# Substitutions in a nanobody against a bacterial virulence factor domain-containing protein

Target sequence: MTSRQGRSRNRRSRSELVVIYWRDIPAQVTARFGEEKMAVTLHRRFQAAIDRAAMVAGKKTYDEYISEWRRTSRPCQGNVEEEARRAAARLEQEYPSDRVRAIASNGGFEESASEEGTS

Starting nanobody (VHH) sequence: QVQLQESGGGLVQAGGSLRLSCAASGSDFSNAFMGWYRQAPGKQREFVAISRKENIEYAGSVKGRFTISRDNAKNTVYLQMNSLEPEDTAVYYCNVRQYTDDYWGQGTQVTVSA

The two are predicted to dock like this:
């Protein structure tokens, strides 16, 4: 991959894919490469589930709510638009409405992780 | 690029009113928290008000006198400040919090004379 012009490999090899979660519920995907950036907000059911999860968890105040946002990242290849759209589509598929509702009803944690809230 | 543009500050007599505005651009902020903080000389910046959908919170010192509102179509948050007191004198900062990102305006001066 370094063979064409050498310089182009650095742009592709430095891409980053970021997923933003509220507890275990995803909300947005961003892919970055240098100055290029593509953000994809997931279907509105995810934010609705986050809002329900916050209510179930008793995260009533602004500070309590915002403290639960987290980001994950991993390196990815090249094309920020393709990477962002592909990752968003995978998340949409991996989180059907039934799964999202169950996480929300459990205060934003996937069932196996938080029966007692000790993690 | 996210930008926040504040306006509406100035000098007002005690008991008077001012309306602050903050227009945000560079992203869709419909699900973000938008709000106001203030900083008086020699003091730490303090919370004033925040708004997101049905969630509205006020600092106790301004409750009943200040009203936050927003226009999501314009990405704009407002602070209506009534019954102003000299203790409300401060630089007022617009704040937008979206996911893990935190954005601040440059501030607008509010001065309340006795």

The site on this virulence factor domain-containing protein spanned helical residues (Q47, D51, Y62, Y65, I66), strand residues (I20, A27, Q28, T41, W69, R71) and loop residues (K60, T61). Numbering runs sequentially along each chain, without an antibody scheme. All structures and binding effects described here were computed, not measured.

In the starting model, binder CDR1 placed N31 against target Q47, and F33 against target Y62, Y65 and I66. In CDR2, I50 touched target Y62, R52 and K53 formed salt bridges with target D51, and E57 lay against target T61 and Y62, hydrogen bonding to the latter's backbone. In CDR3, Y99 met target A27, Q28 and W69.

## Trial 1: E57->V

With E57->V present in CDR2, the binder's predicted hold on the target loosened greatly. The glutamate had rested against target T61 and Y62 and hydrogen bonded to the Y62 backbone. Valine's side chain cannot make that bond, which may explain why the variant had no reliable placement. The starting design was kept.

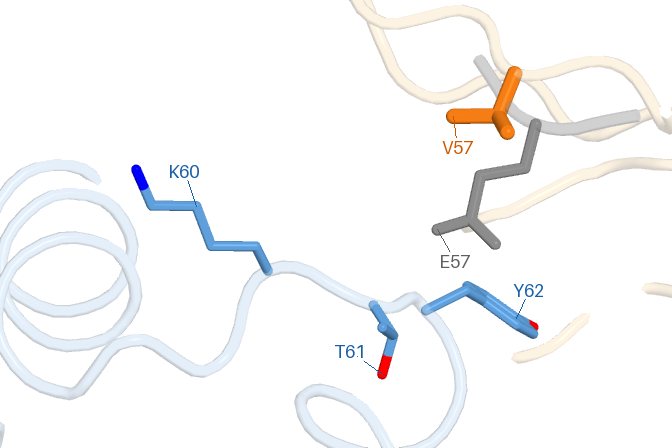
E57->V near target K60, T61 and Y62, with the old side chain gray, the new one orange and target residues blue. These views use one predicted model apiece and draw its polar contacts as dashes; some don't hold up in repeat predictions, and the text doesn't count them.

## Trial 2: K53->Y

Under the K53->Y variant, the modelled interaction was disfavoured relative to the starting design. This CDR2 lysine had formed a salt bridge with target D51. Tyrosine leaned on D51 and hydrogen bonded to it, but a neutral hydroxyl was probably a poor replacement for a positive charge. K53 stayed.

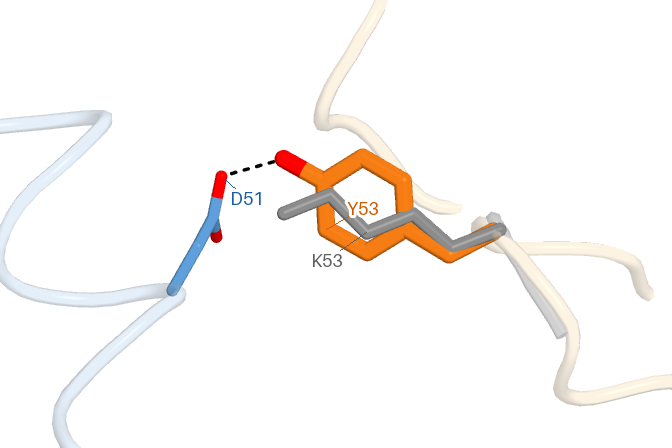
K53->Y beside target D51, with the old binder laid onto the new pose.

## Trial 3: F33->M and Y99->W

F33->M in CDR1 and Y99->W in CDR3 together produced much looser predicted binding than the starting design. Binder F33 had covered target Y62, Y65 and I66, while Y99 had met target A27, Q28 and W69. The variant could not be positioned with confidence, and this trial alone could not divide the loss between the substitutions. Neither was kept.

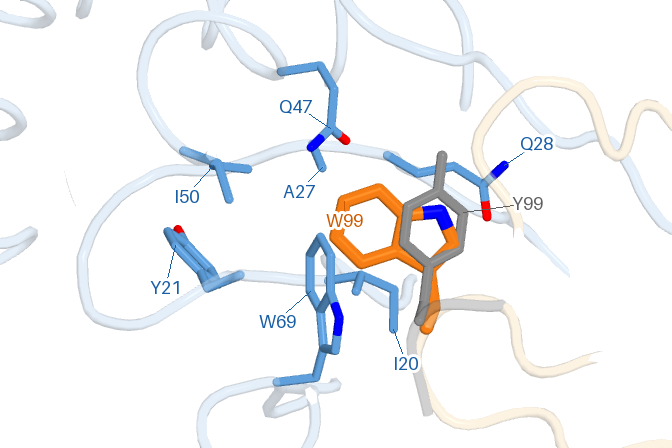
Y99->W near target I20, A27, Q28 and W69, with the variant laid onto the earlier design's pose.

## Trial 4: Y99->W

When we introduced Y99->W alone, we saw looser predicted binding than in the starting design. Tryptophan kept target Q28 and W69, lost A27, and reached I20 and T41. Its broad, rigid rings may have fitted less comfortably despite that reach. Y99 stayed. The milder loss suggested that F33->M had contributed to the previous result.

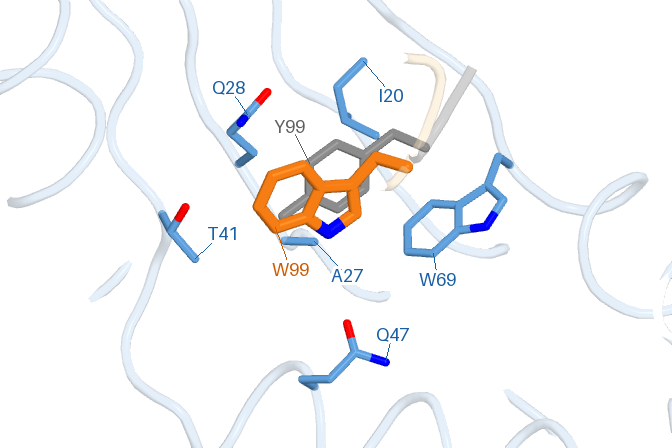
Y99->W among target I20, A27, Q28, T41 and W69.

## Trial 5: N95->M

For the N95->M variant, predicted affinity rose relative to the starting design. The asparagine, at the base of CDR3, had made no consistent target contact. Methionine only grazed target Y62, and binder F33 lost contact with target I66, so the contacts did not readily explain the gain. This became the best design so far.

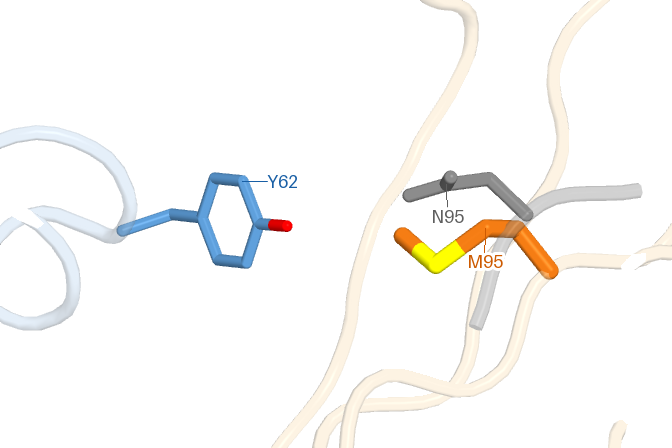
N95->M near target Y62.

## Trial 6: T100->I

T100->I in CDR3 was predicted to make the nanobody a tighter binder than the best design so far. Threonine had touched target W69; isoleucine kept that contact and added target I20. Exchanging a hydroxyl for a larger hydrocarbon group plausibly suited these greasy neighbours. T100->I was carried forward with N95->M.

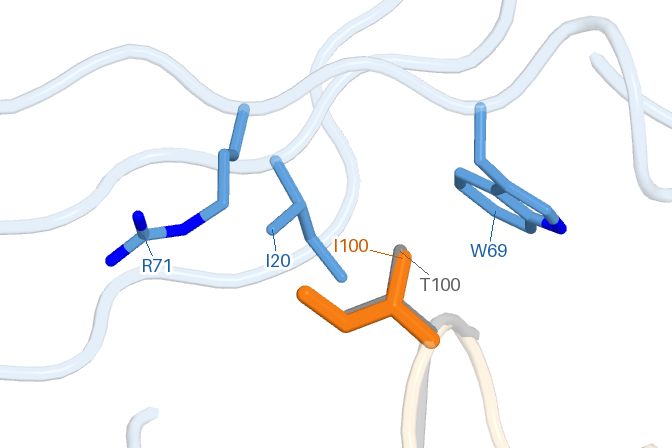
T100->I near target I20, W69 and R71.

## Trial 7: Y99->W

With Y99->W present alongside M95 and I100, the predicted hold loosened relative to the best design so far. Binder Y99 by now touched target I20 as well as A27, Q28 and W69. Tryptophan retained them all, added target T41 and hydrogen bonded to target Q47. Extra contacts thus did not ensure a better outcome, perhaps because the bulk was awkward to accommodate. Y99 stayed.

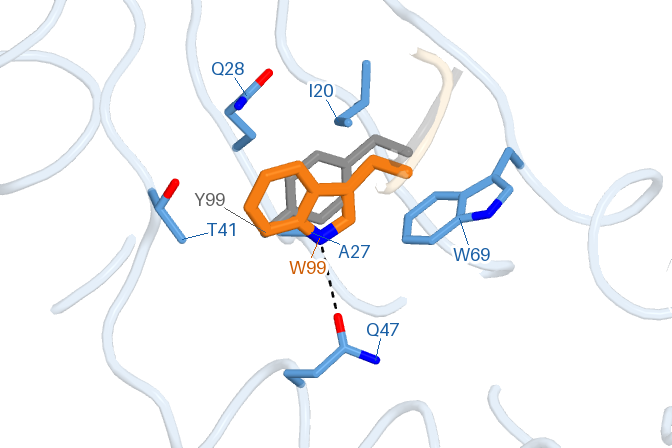
Y99->W among target I20, A27, Q28, T41, Q47 and W69.

## Trial 8: F33->I and Y99->M

Under F33->I and Y99->M together, the computed interaction was strongly disfavoured relative to the best design so far. Binder I33 still met target Y62 and Y65, M99 kept target A27, Q28 and W69 but lost I20, and binder R52 gained target Y65. Such modest shifts hardly explained the large loss. Removing either aromatic ring could have contributed, and both substitutions were dropped.

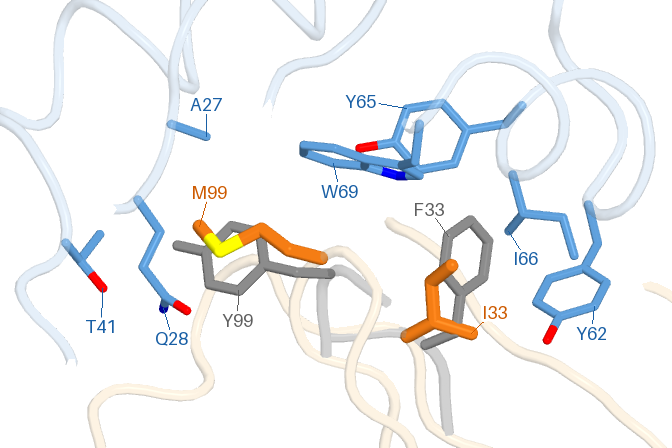
F33->I and Y99->M with target A27, Q28, Y62, Y65, I66 and W69.

## Trial 9: Y99->R

Y99->R, compared with the best design so far, produced roughly equivalent predicted binding. Arginine lost target A27, kept I20, Q28 and W69, and added a hydrogen bond to Q28. Its long, flexible chain apparently stood in for the ring, suggesting that position 99 did not have to be aromatic. With no gain, Y99 stayed.

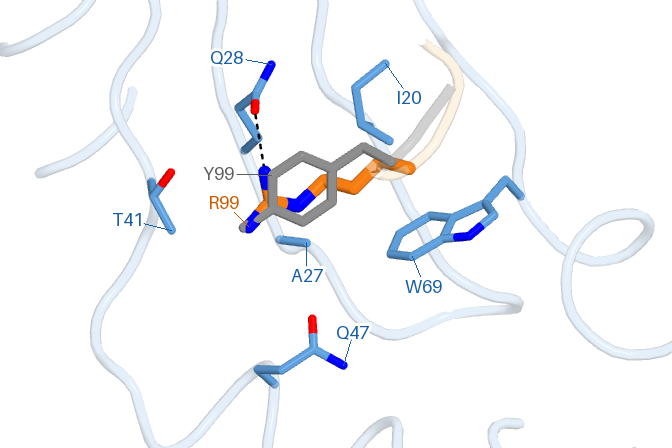
Y99->R among target I20, A27, Q28 and W69.

## Trial 10: I50->L

When we introduced I50->L in CDR2, we saw looser predicted binding than in the best design so far. Both isomers rested against target Y62, so the contacts gave no explanation. Isoleucine branches closer to the backbone, and that shape may have fitted the ring or supported neighbouring binder residues better. I50 stayed.

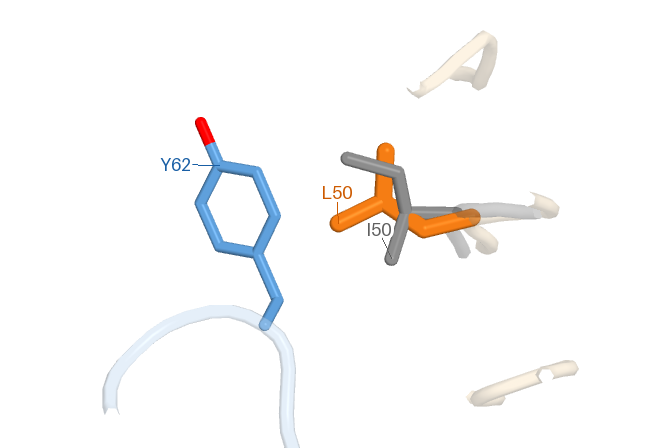
I50->L beside target Y62.

## Trial 11: R52->G

For the R52->G variant, predicted affinity fell far below that of the best design so far. The CDR2 arginine had formed a salt bridge with target D51. Glycine made no lasting contact, and the binder shifted on the target. The salt bridge probably helped fix its orientation, although glycine may also have made the loop more flexible. R52 stayed.

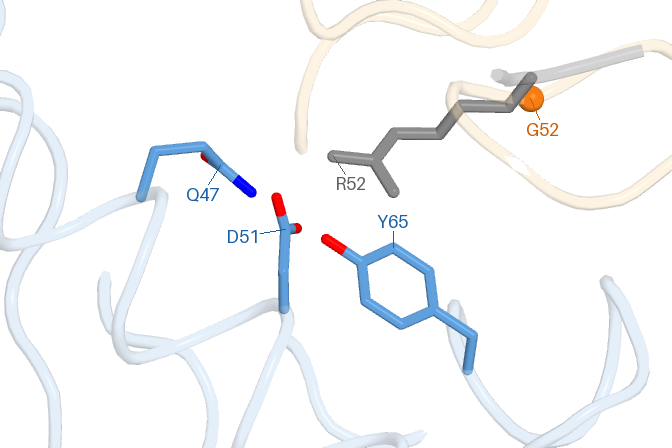
R52->G near target Q47, D51 and Y65.

## Trial 12: N55->L

N55->L in CDR2 left the nanobody, by prediction, about as tight a binder as the best design so far. Asparagine had only brushed target K60, whereas leucine settled against target T61 and Y62. There was apparently room for a hydrophobic side chain, but these contacts brought no clear benefit. The substitution was not kept.

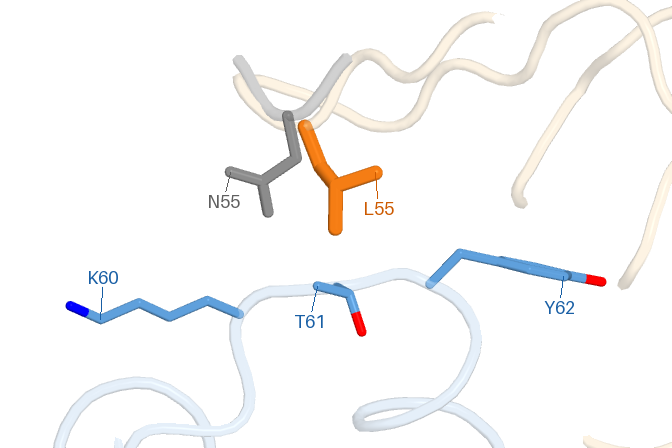
N55->L near target K60, T61 and Y62.

## Trial 13: F33->L

With F33->L as the only substitution, the predicted hold loosened greatly relative to the best design so far. Phenylalanine had lain against target Y62 and Y65, and the leucine variant found no dependable binding position. Methionine and isoleucine had also accompanied large losses here, though never alone. Together these results suggested that the target tyrosines favoured a flat aromatic partner over a merely hydrophobic one. F33 stayed.

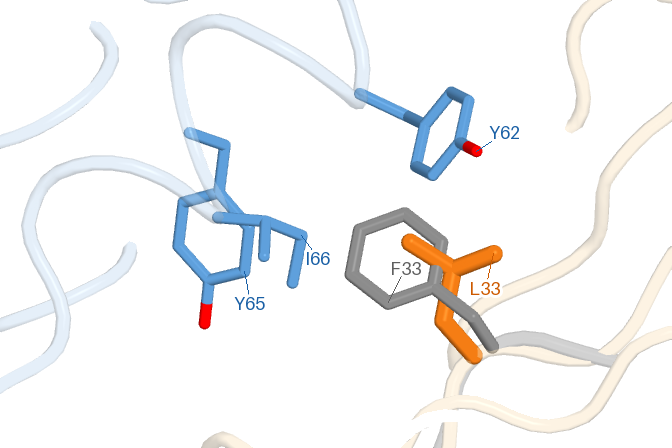
F33->L near target Y62, Y65 and I66.

## Trial 14: N55->I and R97->H

Under N55->I in CDR2 and R97->H in CDR3, the modelled interaction was favoured over the best design so far. Where asparagine had skimmed target K60, isoleucine lay against K60, T61 and Y65. Histidine kept arginine's contacts with target Y62 and I66, and the backbone of binder Y99 gained a hydrogen bond to target W69.

Isoleucine may have filled its space better than leucine had, or the compact histidine may have let CDR3 settle. Neither was tested alone, so the credit belonged to the pair. Both were carried forward.

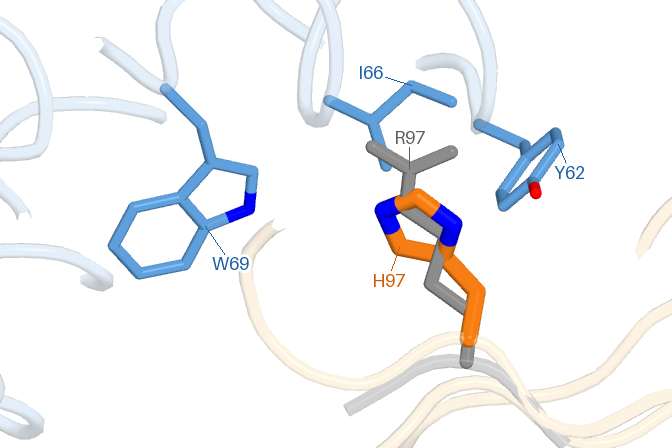
R97->H near target Y62, I66 and W69.

## Trial 15: K53->L

K53->L, compared with the best design so far, produced looser predicted binding. The salt bridge to target D51 gave way to a glancing contact. Both leucine and tyrosine had now fallen short of lysine, supporting the inference that positive charge mattered here. K53 stayed.

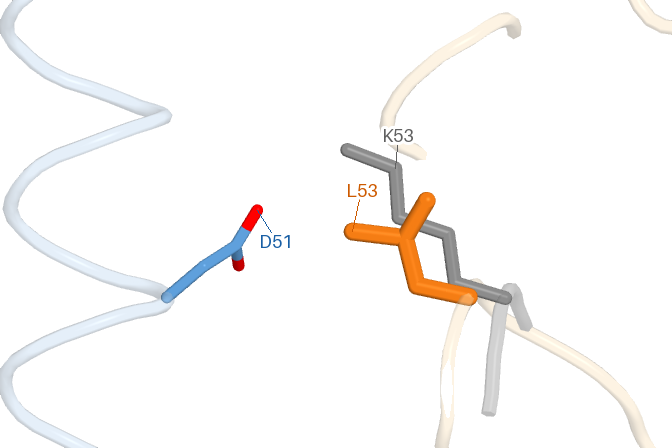
K53->L beside target D51.

## Trial 16: Y99->F

When we introduced Y99->F, predicted binding stayed about level with the best design so far. Phenylalanine lost target I20 but kept A27, Q28 and W69, along with the backbone hydrogen bond to W69. The tyrosine hydroxyl therefore seemed dispensable, but removing it offered no advantage. Y99 stayed.

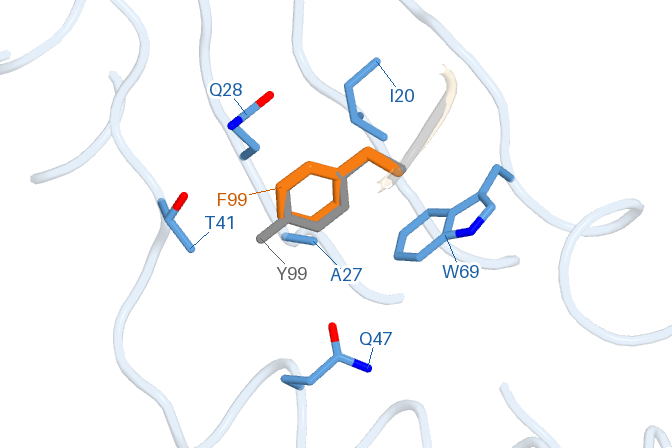
Y99->F among target I20, A27, Q28 and W69.

## Trial 17: Y99->I and D102->S

For the variant combining Y99->I and D102->S in CDR3, predicted affinity remained close to that of the best design so far. Binder I99 lost target A27 but kept I20, Q28, W69 and the backbone hydrogen bond. Serine gave up aspartate's faint contact with target Y62, and binder I100 lost a contact it had by then made with target R71. The result fitted a tolerant position 99, although opposing effects could have cancelled. Neither was kept.

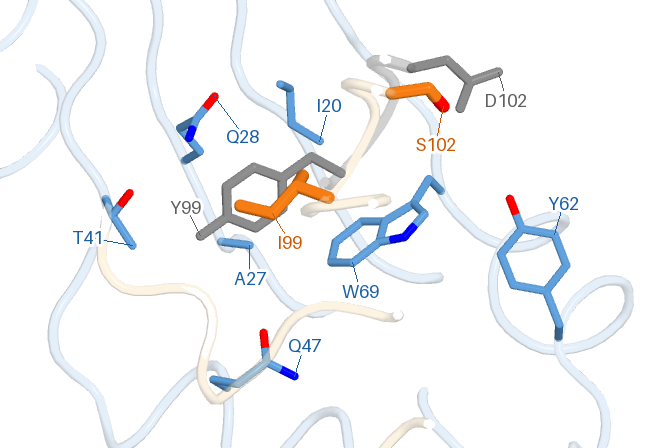
Y99->I and D102->S with target I20, A27, Q28, Y62 and W69.

## Trial 18: E57->L

E57->L was predicted to make the nanobody a far looser binder than the best design so far. As with valine, no convincing bound arrangement emerged. Leucine comes closer to glutamate in size but also cannot hydrogen bond through its side chain to the target Y62 backbone, pointing again to the carboxylate as the important feature. E57 stayed.

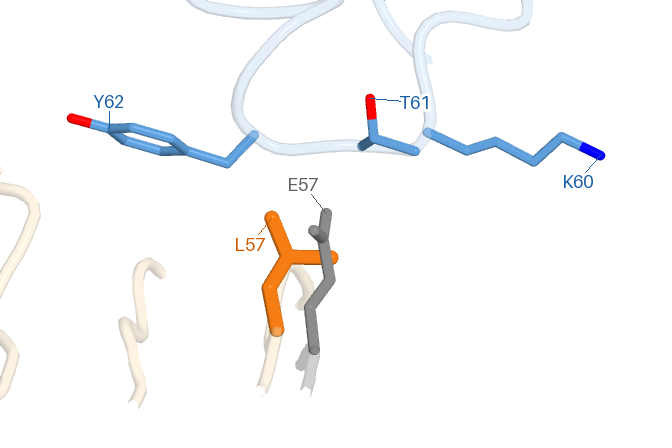
E57->L near target K60, T61 and Y62.

## The final design

The best design overall came from trial 14 and carried N55->I, N95->M, R97->H and T100->I. It was predicted to bind far better than the start, with a confidently modelled interface.

Final sequence: QVQLQESGGGLVQAGGSLRLSCAASGSDFSNAFMGWYRQAPGKQREFVAISRKEIIEYAGSVKGRFTISRDNAKNTVYLQMNSLEPEDTAVYYCMVHQYIDDYWGQGTQVTVSA

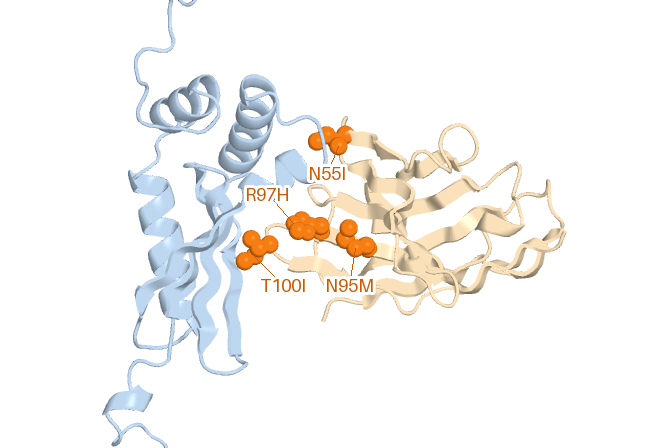
The whole final complex, with the target pale blue, the binder pale orange and side chains that differ from the start as orange spheres.

## What this target wants from a binder

The predictions favoured keeping a core of CDR1 and CDR2 contacts. Binder F33 supplied an aromatic ring against target Y62, Y65 and I66, and E57 supplied a hydrogen bond acceptor for the target Y62 backbone. Binder R52 and K53 offered positive charges to target D51, with the larger loss seen when R52 was removed. At binder position 50, isoleucine suited target Y62 better than leucine.

The predicted gains came from around that core: hydrophobic I100 against target I20 and W69, M95 for reasons the contacts left unclear, and the pairing of I55, against target K60, T61 and Y65, with H97, against target Y62 and I66. Binder position 99, beside target Q28 and W69, accepted tyrosine, phenylalanine or arginine, and isoleucine when accompanied by D102->S.

The predictions argued against aliphatic replacements at binder positions 33 and 57, uncharged ones at 52 and 53, and tryptophan at 99, even where it added contacts.